The target is the bacterial tRNA threonylcarbamoyladenosine biosynthesis protein TsaE.

Target sequence: MQRAGTSIGSAPGGVAVSRFTLISPDVETTLMIGEEVGRLLPGGSFVALTGELGAGKSQLAKGIAQGLGVAGWAALRSPTFTLMLTYHGGRCVMHHVDFYRLAEAPELPGEIEEAMNSPTDVCVVEWAQVWRELWPRRFVHIELEGLEDNRRRVTIHDDFDMLPGLQKAVSRWAETESG

Starting minibinder sequence: MTNKELAKIYYEEWQEAERNLQEVKAELKANPGSKEIGRKYRRALVPYYTSRDLYKPAMRKVRKEEREQQ

This is the structural model for those sequences.
Amino acid sequence: MQRAGTSIGSAPGGVAVSRFTLISPDVETTLMIGEEVGRLLPGGSFVALTGELGAGKSQLAKGIAQGLGVAGWAALRSPTFTLMLTYHGGRCVMHHVDFYRLAEAPELPGEIEEAMNSPTDVCVVEWAQVWRELWPRRFVHIELEGLEDNRRRVTIHDDFDMLPGLQKAVSRWAETESG
Amino acid sequence: MTNKELAKIYYEEWQEAERNLQEVKAELKANPGSKEIGRKYRRALVPYYTSRDLYKPAMRKVRKEEREQQ
Repeated sequence: MQRAGTSIGSAPGGVAVSRFTLISPDVETTLMIGEEVGRLLPGGSFVALTGELGAGKSQLAKGIAQGLGVAGWAALRSPTFTLMLTYHGGRCVMHHVDFYRLAEAPELPGEIEEAMNSPTDVCVVEWAQVWRELWPRRFVHIELEGLEDNRRRVTIHDDFDMLPGLQKAVSRWAETESG
Repeated sequence: MTNKELAKIYYEEWQEAERNLQEVKAELKANPGSKEIGRKYRRALVPYYTSRDLYKPAMRKVRKEEREQQ
């Protein structure tokens, strides 16, 4: 059962650069940030999207779908009422899930739980904090916060190094308030 | 209704939801693994985040209006 060593988690770059704070001035930039994330995601990844209503979580999910190359990505919208929508035709299958209506459920539907834990599919979840205790052991967490003038702060937490190359891919949007 | 009035309503709702959330967190800490209390916790999260997420944009509008009136 257990683990004596976890030396994999001690890689030199994983602690100091696991959080990336970006400024998105508009919807198009939020889409582009999502596209870079989608391009880098390995199959089997779980991505938790959290943050303000209307801050662009579905636009970020659309960008991720674009970066994975799935069919129908341009029409992607939040699956709040259907709970989950599945997209094919890209580098891997993508499931877009919204936990909002599942707050009252006694457990996650089996189909959704299987999507979250798929070894090959990408699962992108809005309102992910509702079922935080069931997140897979490795995940990417992206938080969106509204700012003045319709800008957004996008914070990407990649504590498990699921997105090697992310720093370079998103550096042009890095928050530079002190510089 | 003005943006100041909306922001006040949402702030009060957010603070009430936060108090309820903290009470349920304490129950969950005392009963880790309880499915019933876990469900209660998830139900408390929704109004907390919803009211917070309505308050912040309303307050940004209030601050913008105050700047434009100067």

All structures and binding changes described here are computational predictions, not experimental observations.

## Variant 1

Problem: L45→P and R63→P both alter helix 2 of the starting binder, which has no reliable placement on the target and so no assignable contacts. What should happen?

Solution: The pair is predicted to be damaging, and the starting design stays. The placement remains uncertain. Proline lacks the backbone NH that a helix uses for hydrogen bonding, so the mutations may distort helix 2.

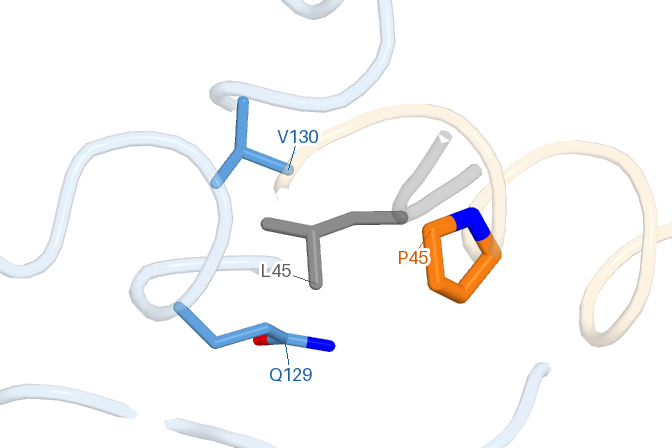
Binder mutation L45→P is shown near target Q129 and V130, with the old side chain gray, the new one orange and target residues blue. Throughout, dashed lines are the polar contacts of just the one model drawn; the text counts only contacts that most of the models share.

## Variant 2

Problem: R39→N and R42→Y replace two arginines in helix 2 of the starting binder, whose contacts are unknown. How does the design fare?

Solution: This variant is predicted to be damaging and is dropped. It finds no dependable position either. Losing positive charge may matter, but no contacts are available to confirm that.

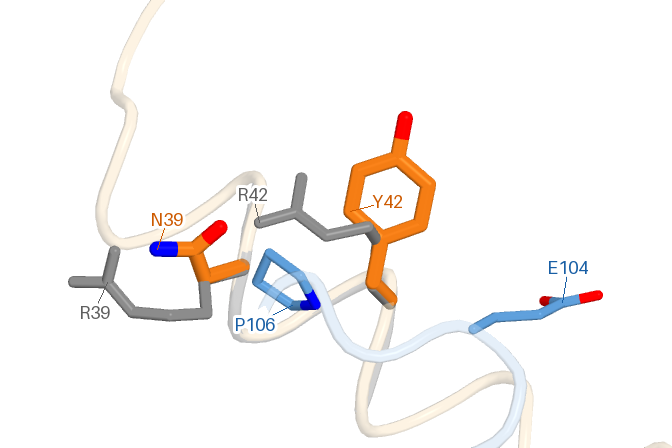
R42→Y and R39→N appear with target E104 and P106, the old binder overlaid on the new pose.

## Variant 3

Problem: Q15→M and N20→Y exchange two amides in binder helix 1, neither with known contacts, for more hydrophobic side chains. What is the effect?

Solution: Together they are predicted to be advantageous, giving a new best design so far. Neither M15 nor Y20 touches the target consistently, so their contacts do not explain the gain.

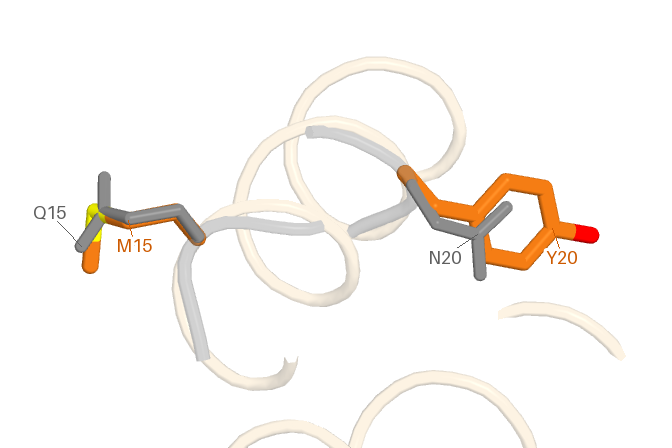
Q15→M and N20→Y are shown, with no target residue near enough to draw.

## Variant 4

Problem: In binder helix 2, Y49 rests against target W127 and Q129, while T50 grazes W127. What follows from Y49→F and T50→I?

Solution: The mutations are predicted to be tolerated, with essentially no change, and are not kept. F49 retains both partners, suggesting that the ring matters more than the hydroxyl. I50 meets target Y100 and W127, but binder L45 loses target V130, which may offset the added packing.

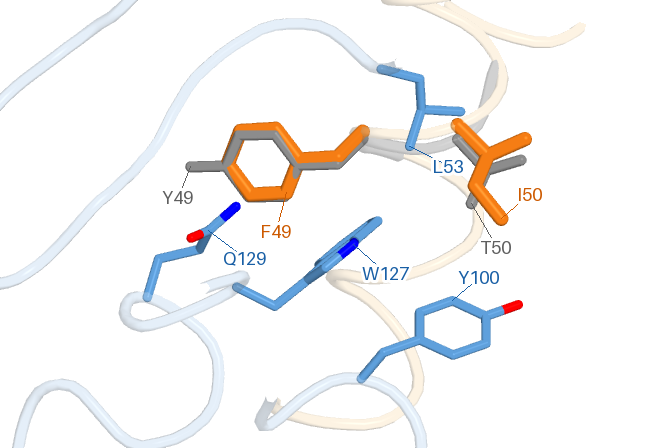
Y49→F and T50→I are drawn with target L53, Y100, W127 and Q129.

## Variant 5

Problem: Binder R43 lies against target E104, and binder L45 against target V130. How do R43→G and L45→E compare with the best design so far?

Solution: They are predicted to be severely damaging and are discarded. The binder can no longer be placed reliably. Glycine may loosen the helix, and glutamate probably suits the hydrophobic V130 poorly, but the two effects cannot be separated.

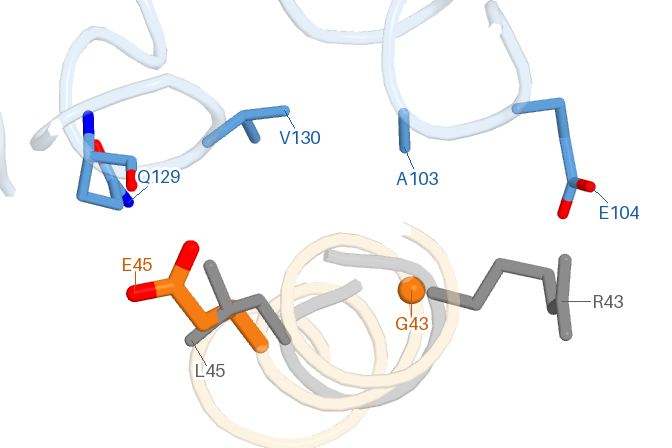
R43→G and L45→E are overlaid on the earlier pose, beside target A103, E104, Q129 and V130.

## Variant 6

Problem: Binder R42 hydrogen-bonds to the target's A105 backbone, contacts V130 and W131, and forms a salt bridge with E133. Binder K56 touches target E52. What do R42→F and K56→N do?

Solution: The effect is predicted to be strongly damaging, so neither is retained. No clear binding position survives. Phenylalanine can supply neither arginine's hydrogen bond nor its charge, a plausible cause, although K56→N also removes a positive charge near a target glutamate.

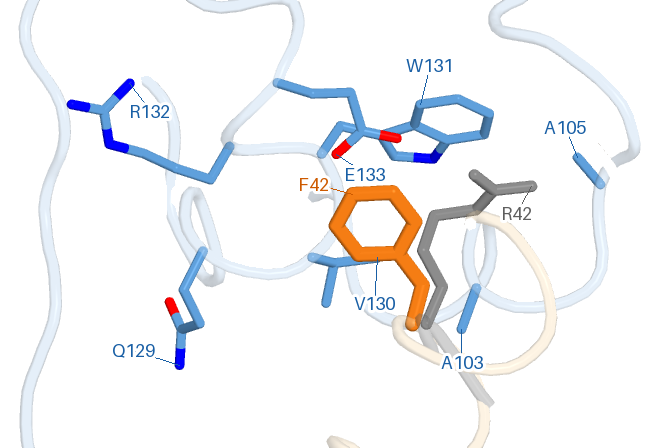
R42→F is superimposed on the earlier pose, near target residues including A105, V130, W131 and E133.

## Variant 7

Problem: Binder R39 contacts target P106, and binder L45 contacts target V130. What is expected of R39→P with L45→I?

Solution: This combination is predicted to be damaging and is set aside. Its position on the target is uncertain. Proline may disturb helix 2, and isoleucine, though still hydrophobic, is β-branched and favors helices less than leucine does.

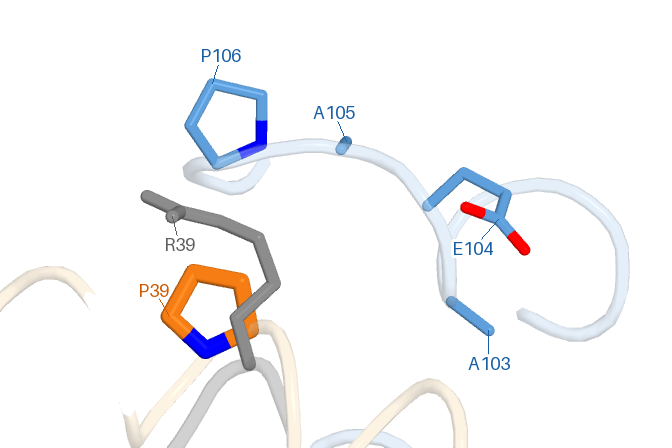
R39→P is shown beside target A103, E104, A105 and P106.

## Variant 8

Problem: Binder Y10, in helix 1, has no lasting target contact, while binder R43 leans on target E104. How do Y10→R and R43→V fare?

Solution: The pair is predicted to be advantageous and is carried forward. R10 has no steady partner, and V43 still touches E104. Binder R39 now packs against E104 and hydrogen-bonds to its backbone, while binder R42 gains a bond to the target's A103 backbone. The smaller valine may let these arginines approach the target, though neither mutation is tested alone.

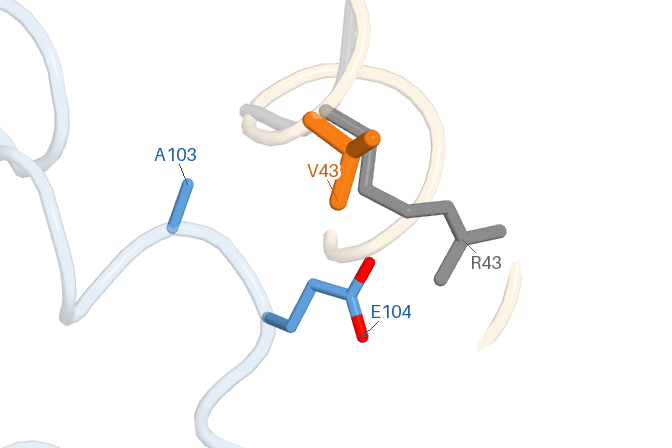
R43→V is drawn with target A103 and E104.

## Variant 9

Problem: Binder V43 sits against target E104, and binder L45 now only brushes target Q129 and V130. What happens with V43→N and L45→Q?

Solution: The two amides are predicted to be highly damaging, and the best design so far stands. The variant has no trustworthy placement. Polar groups may be costly to bury here, or L45 may help support the binder's own fold.

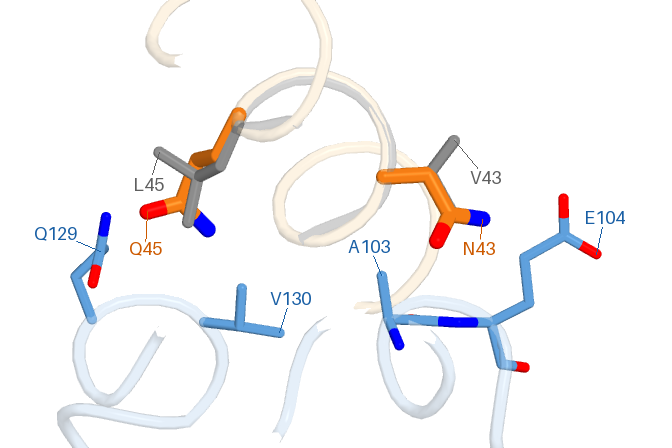
L45→Q and V43→N are laid over the earlier pose, with target A103, E104, Q129 and V130.

## Variant 10

Problem: Binder L28, in helix 1, makes no consistent target contact, and P57, in helix 2, just reaches target E52. What comes of L28→K and P57→Q?

Solution: This variant is predicted to be strongly advantageous and becomes the best design so far. Q57 hydrogen-bonds to target E52 and the L53 backbone, while K28 has no steady target partner. Binder R60 gains packing against target E148, although binder R39 and K56 lose target P106 and E52, respectively. Replacing proline probably regularizes the helix as well as adding hydrogen bonds, but K28 could also contribute.

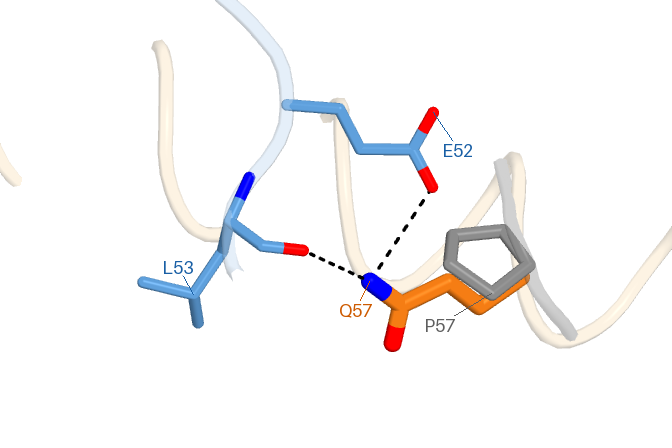
P57→Q appears next to target E52 and L53.

## Variant 11

Problem: Binder Q57 bonds to target E52 and the L53 backbone. Binder R60 forms a salt bridge with E52, hydrogen-bonds to the target's G146 backbone, and lies along G146, L147 and E148. What do Q57→V and R60→Y bring?

Solution: They are predicted to be very damaging and are not adopted. The binding position becomes uncertain. Valine's side chain cannot hydrogen-bond and tyrosine has no positive charge, so the polar network around E52 probably comes apart.

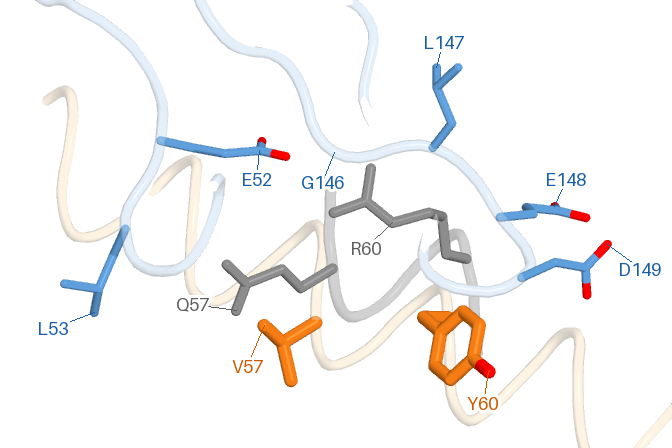
R60→Y and Q57→V are shown with target E52, L53 and G146 through D149.

## Variant 12

Problem: Binder R42 bonds to the backbone of target A103 and A105 and packs against A103, V130 and W131. Binder D53 touches target E52 and L53 and hydrogen-bonds to the L53 backbone. How do R42→Y and D53→M affect the design?

Solution: The exchange is predicted to be severely damaging, so both old residues stay. No reliable placement emerges. Tyrosine probably cannot reproduce arginine's backbone bonds, and methionine is a much poorer hydrogen-bond acceptor than aspartate.

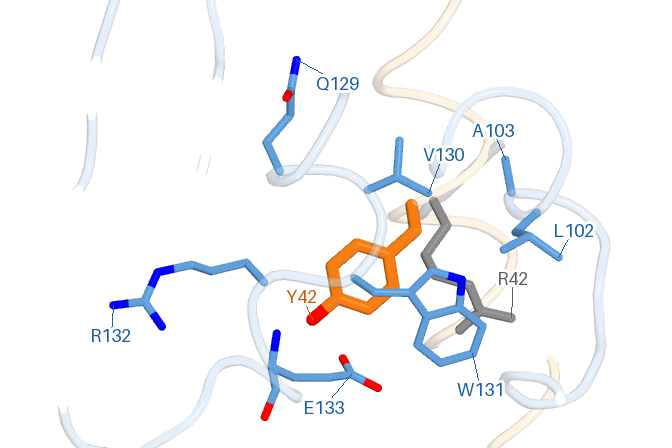
R42→Y is overlaid on the earlier pose, among target residues including A103, V130, W131 and E133.

## Variant 13

Problem: Binder D53 sits against target E52 and L53, bonding to the latter's backbone, and binder R63 forms a salt bridge with target E148. What results from D53→K and R63→A?

Solution: Predicted to be strongly damaging, this pair is rejected. The binder lacks a well-defined position. Lysine cannot accept a hydrogen bond from a backbone NH, and alanine cannot form a salt bridge, so either loss might be responsible.

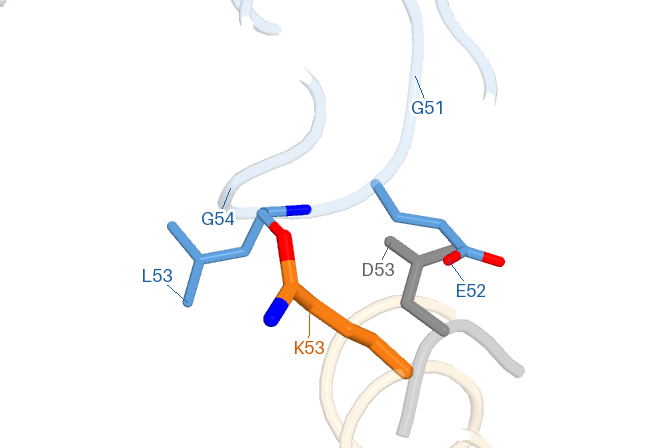
D53→K is drawn beside target G51, E52, L53 and G54.

## Variant 14

Problem: Binder R42 holds the backbone of target A103 and A105 and touches V130 and W131, while binder R67 forms salt bridges with target E148 and D149. What about R42→K with R67→V?

Solution: The variant is predicted to be highly damaging and is left behind. K42 contacts target A103 and W131 and pairs with E133, but makes neither backbone bond. V67 has no steady partner, and binder V46 loses target W127. Charge alone may be insufficient at position 42, though the lost R67 salt bridges could also explain the result.

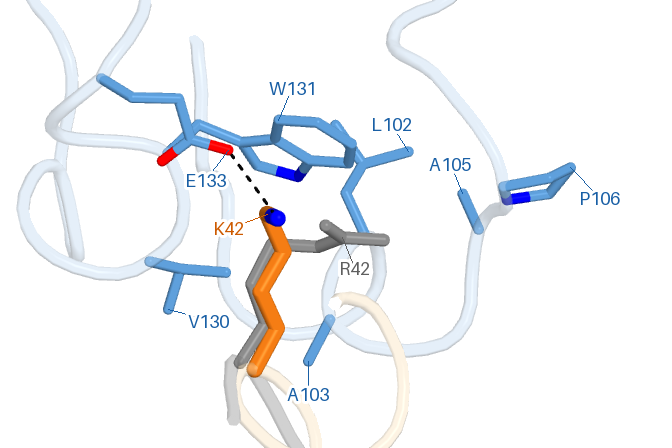
R42→K appears among target residues including A103, A105, W131 and E133.

## Variant 15

Problem: Binder T50 lightly touches target W127, and binder Q57 bonds to target E52 and the L53 backbone. How do T50→V and Q57→V turn out?

Solution: The two valines are predicted to be damaging and are not kept. V50 packs against target L53 and W127, but V57 only skims E52, and binder R60 loses target L147. The missing hydrogen bonds probably outweigh the extra hydrophobic contact.

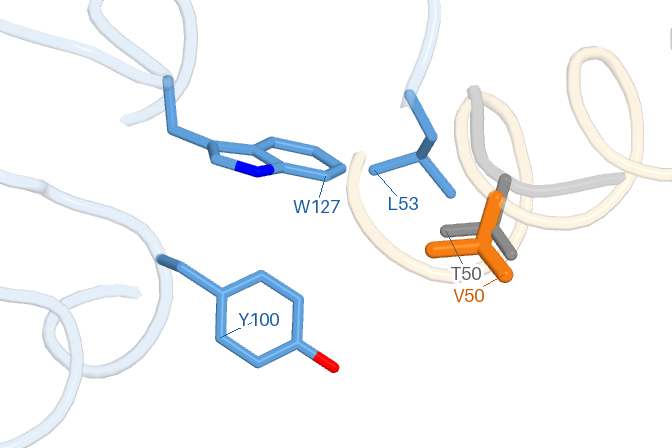
T50→V is shown with target L53, Y100 and W127.

## What the predictions favor

The best design overall is variant 10, predicted to bind far better than the start. It carries Y10→R, Q15→M, N20→Y, L28→K, R43→V and P57→Q, and its interface is modelled with confidence.

Final sequence: MTNKELAKIRYEEWMEAERYLQEVKAEKKANPGSKEIGRKYRVALVPYYTSRDLYKQAMRKVRKEEREQQ

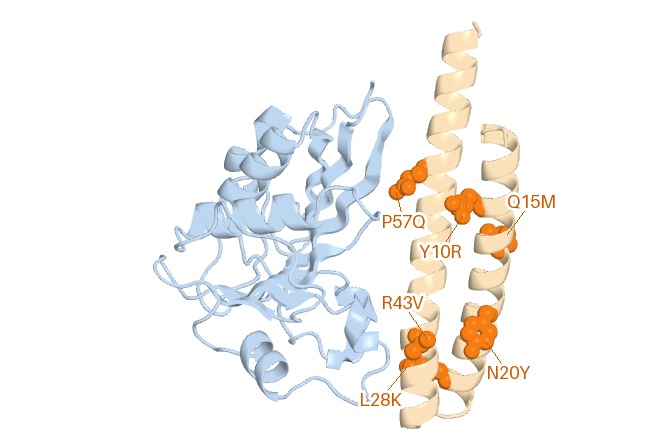
The whole final complex shows the target in pale blue and the binder in pale orange, with side chains that differ from the start as orange spheres.

The predictions favor an interface carried by binder helix 2, although paired mutations make each residue's importance an inference. At one end, arginines at 39 and 42 donate hydrogen bonds to the target backbone from A103 to A105, with a compact valine at 43 alongside. In the middle, binder V46 packs against target Y100 and W127, and an aromatic ring at 49, tyrosine or phenylalanine, covers W127 and Q129. A more hydrophobic residue at 50 shows no evident benefit.

Farther along, the predictions favor binder D53 and Q57 as hydrogen-bond partners for the target's E52–L53 loop, followed by arginines at 60, 63 and 67 facing the acidic target residues E52, E148 and D149. They argue against proline in helix 2, polar replacements for L45, lysine or aromatic rings at 42, and giving up the hydrogen bonds and salt bridges between positions 53 and 67.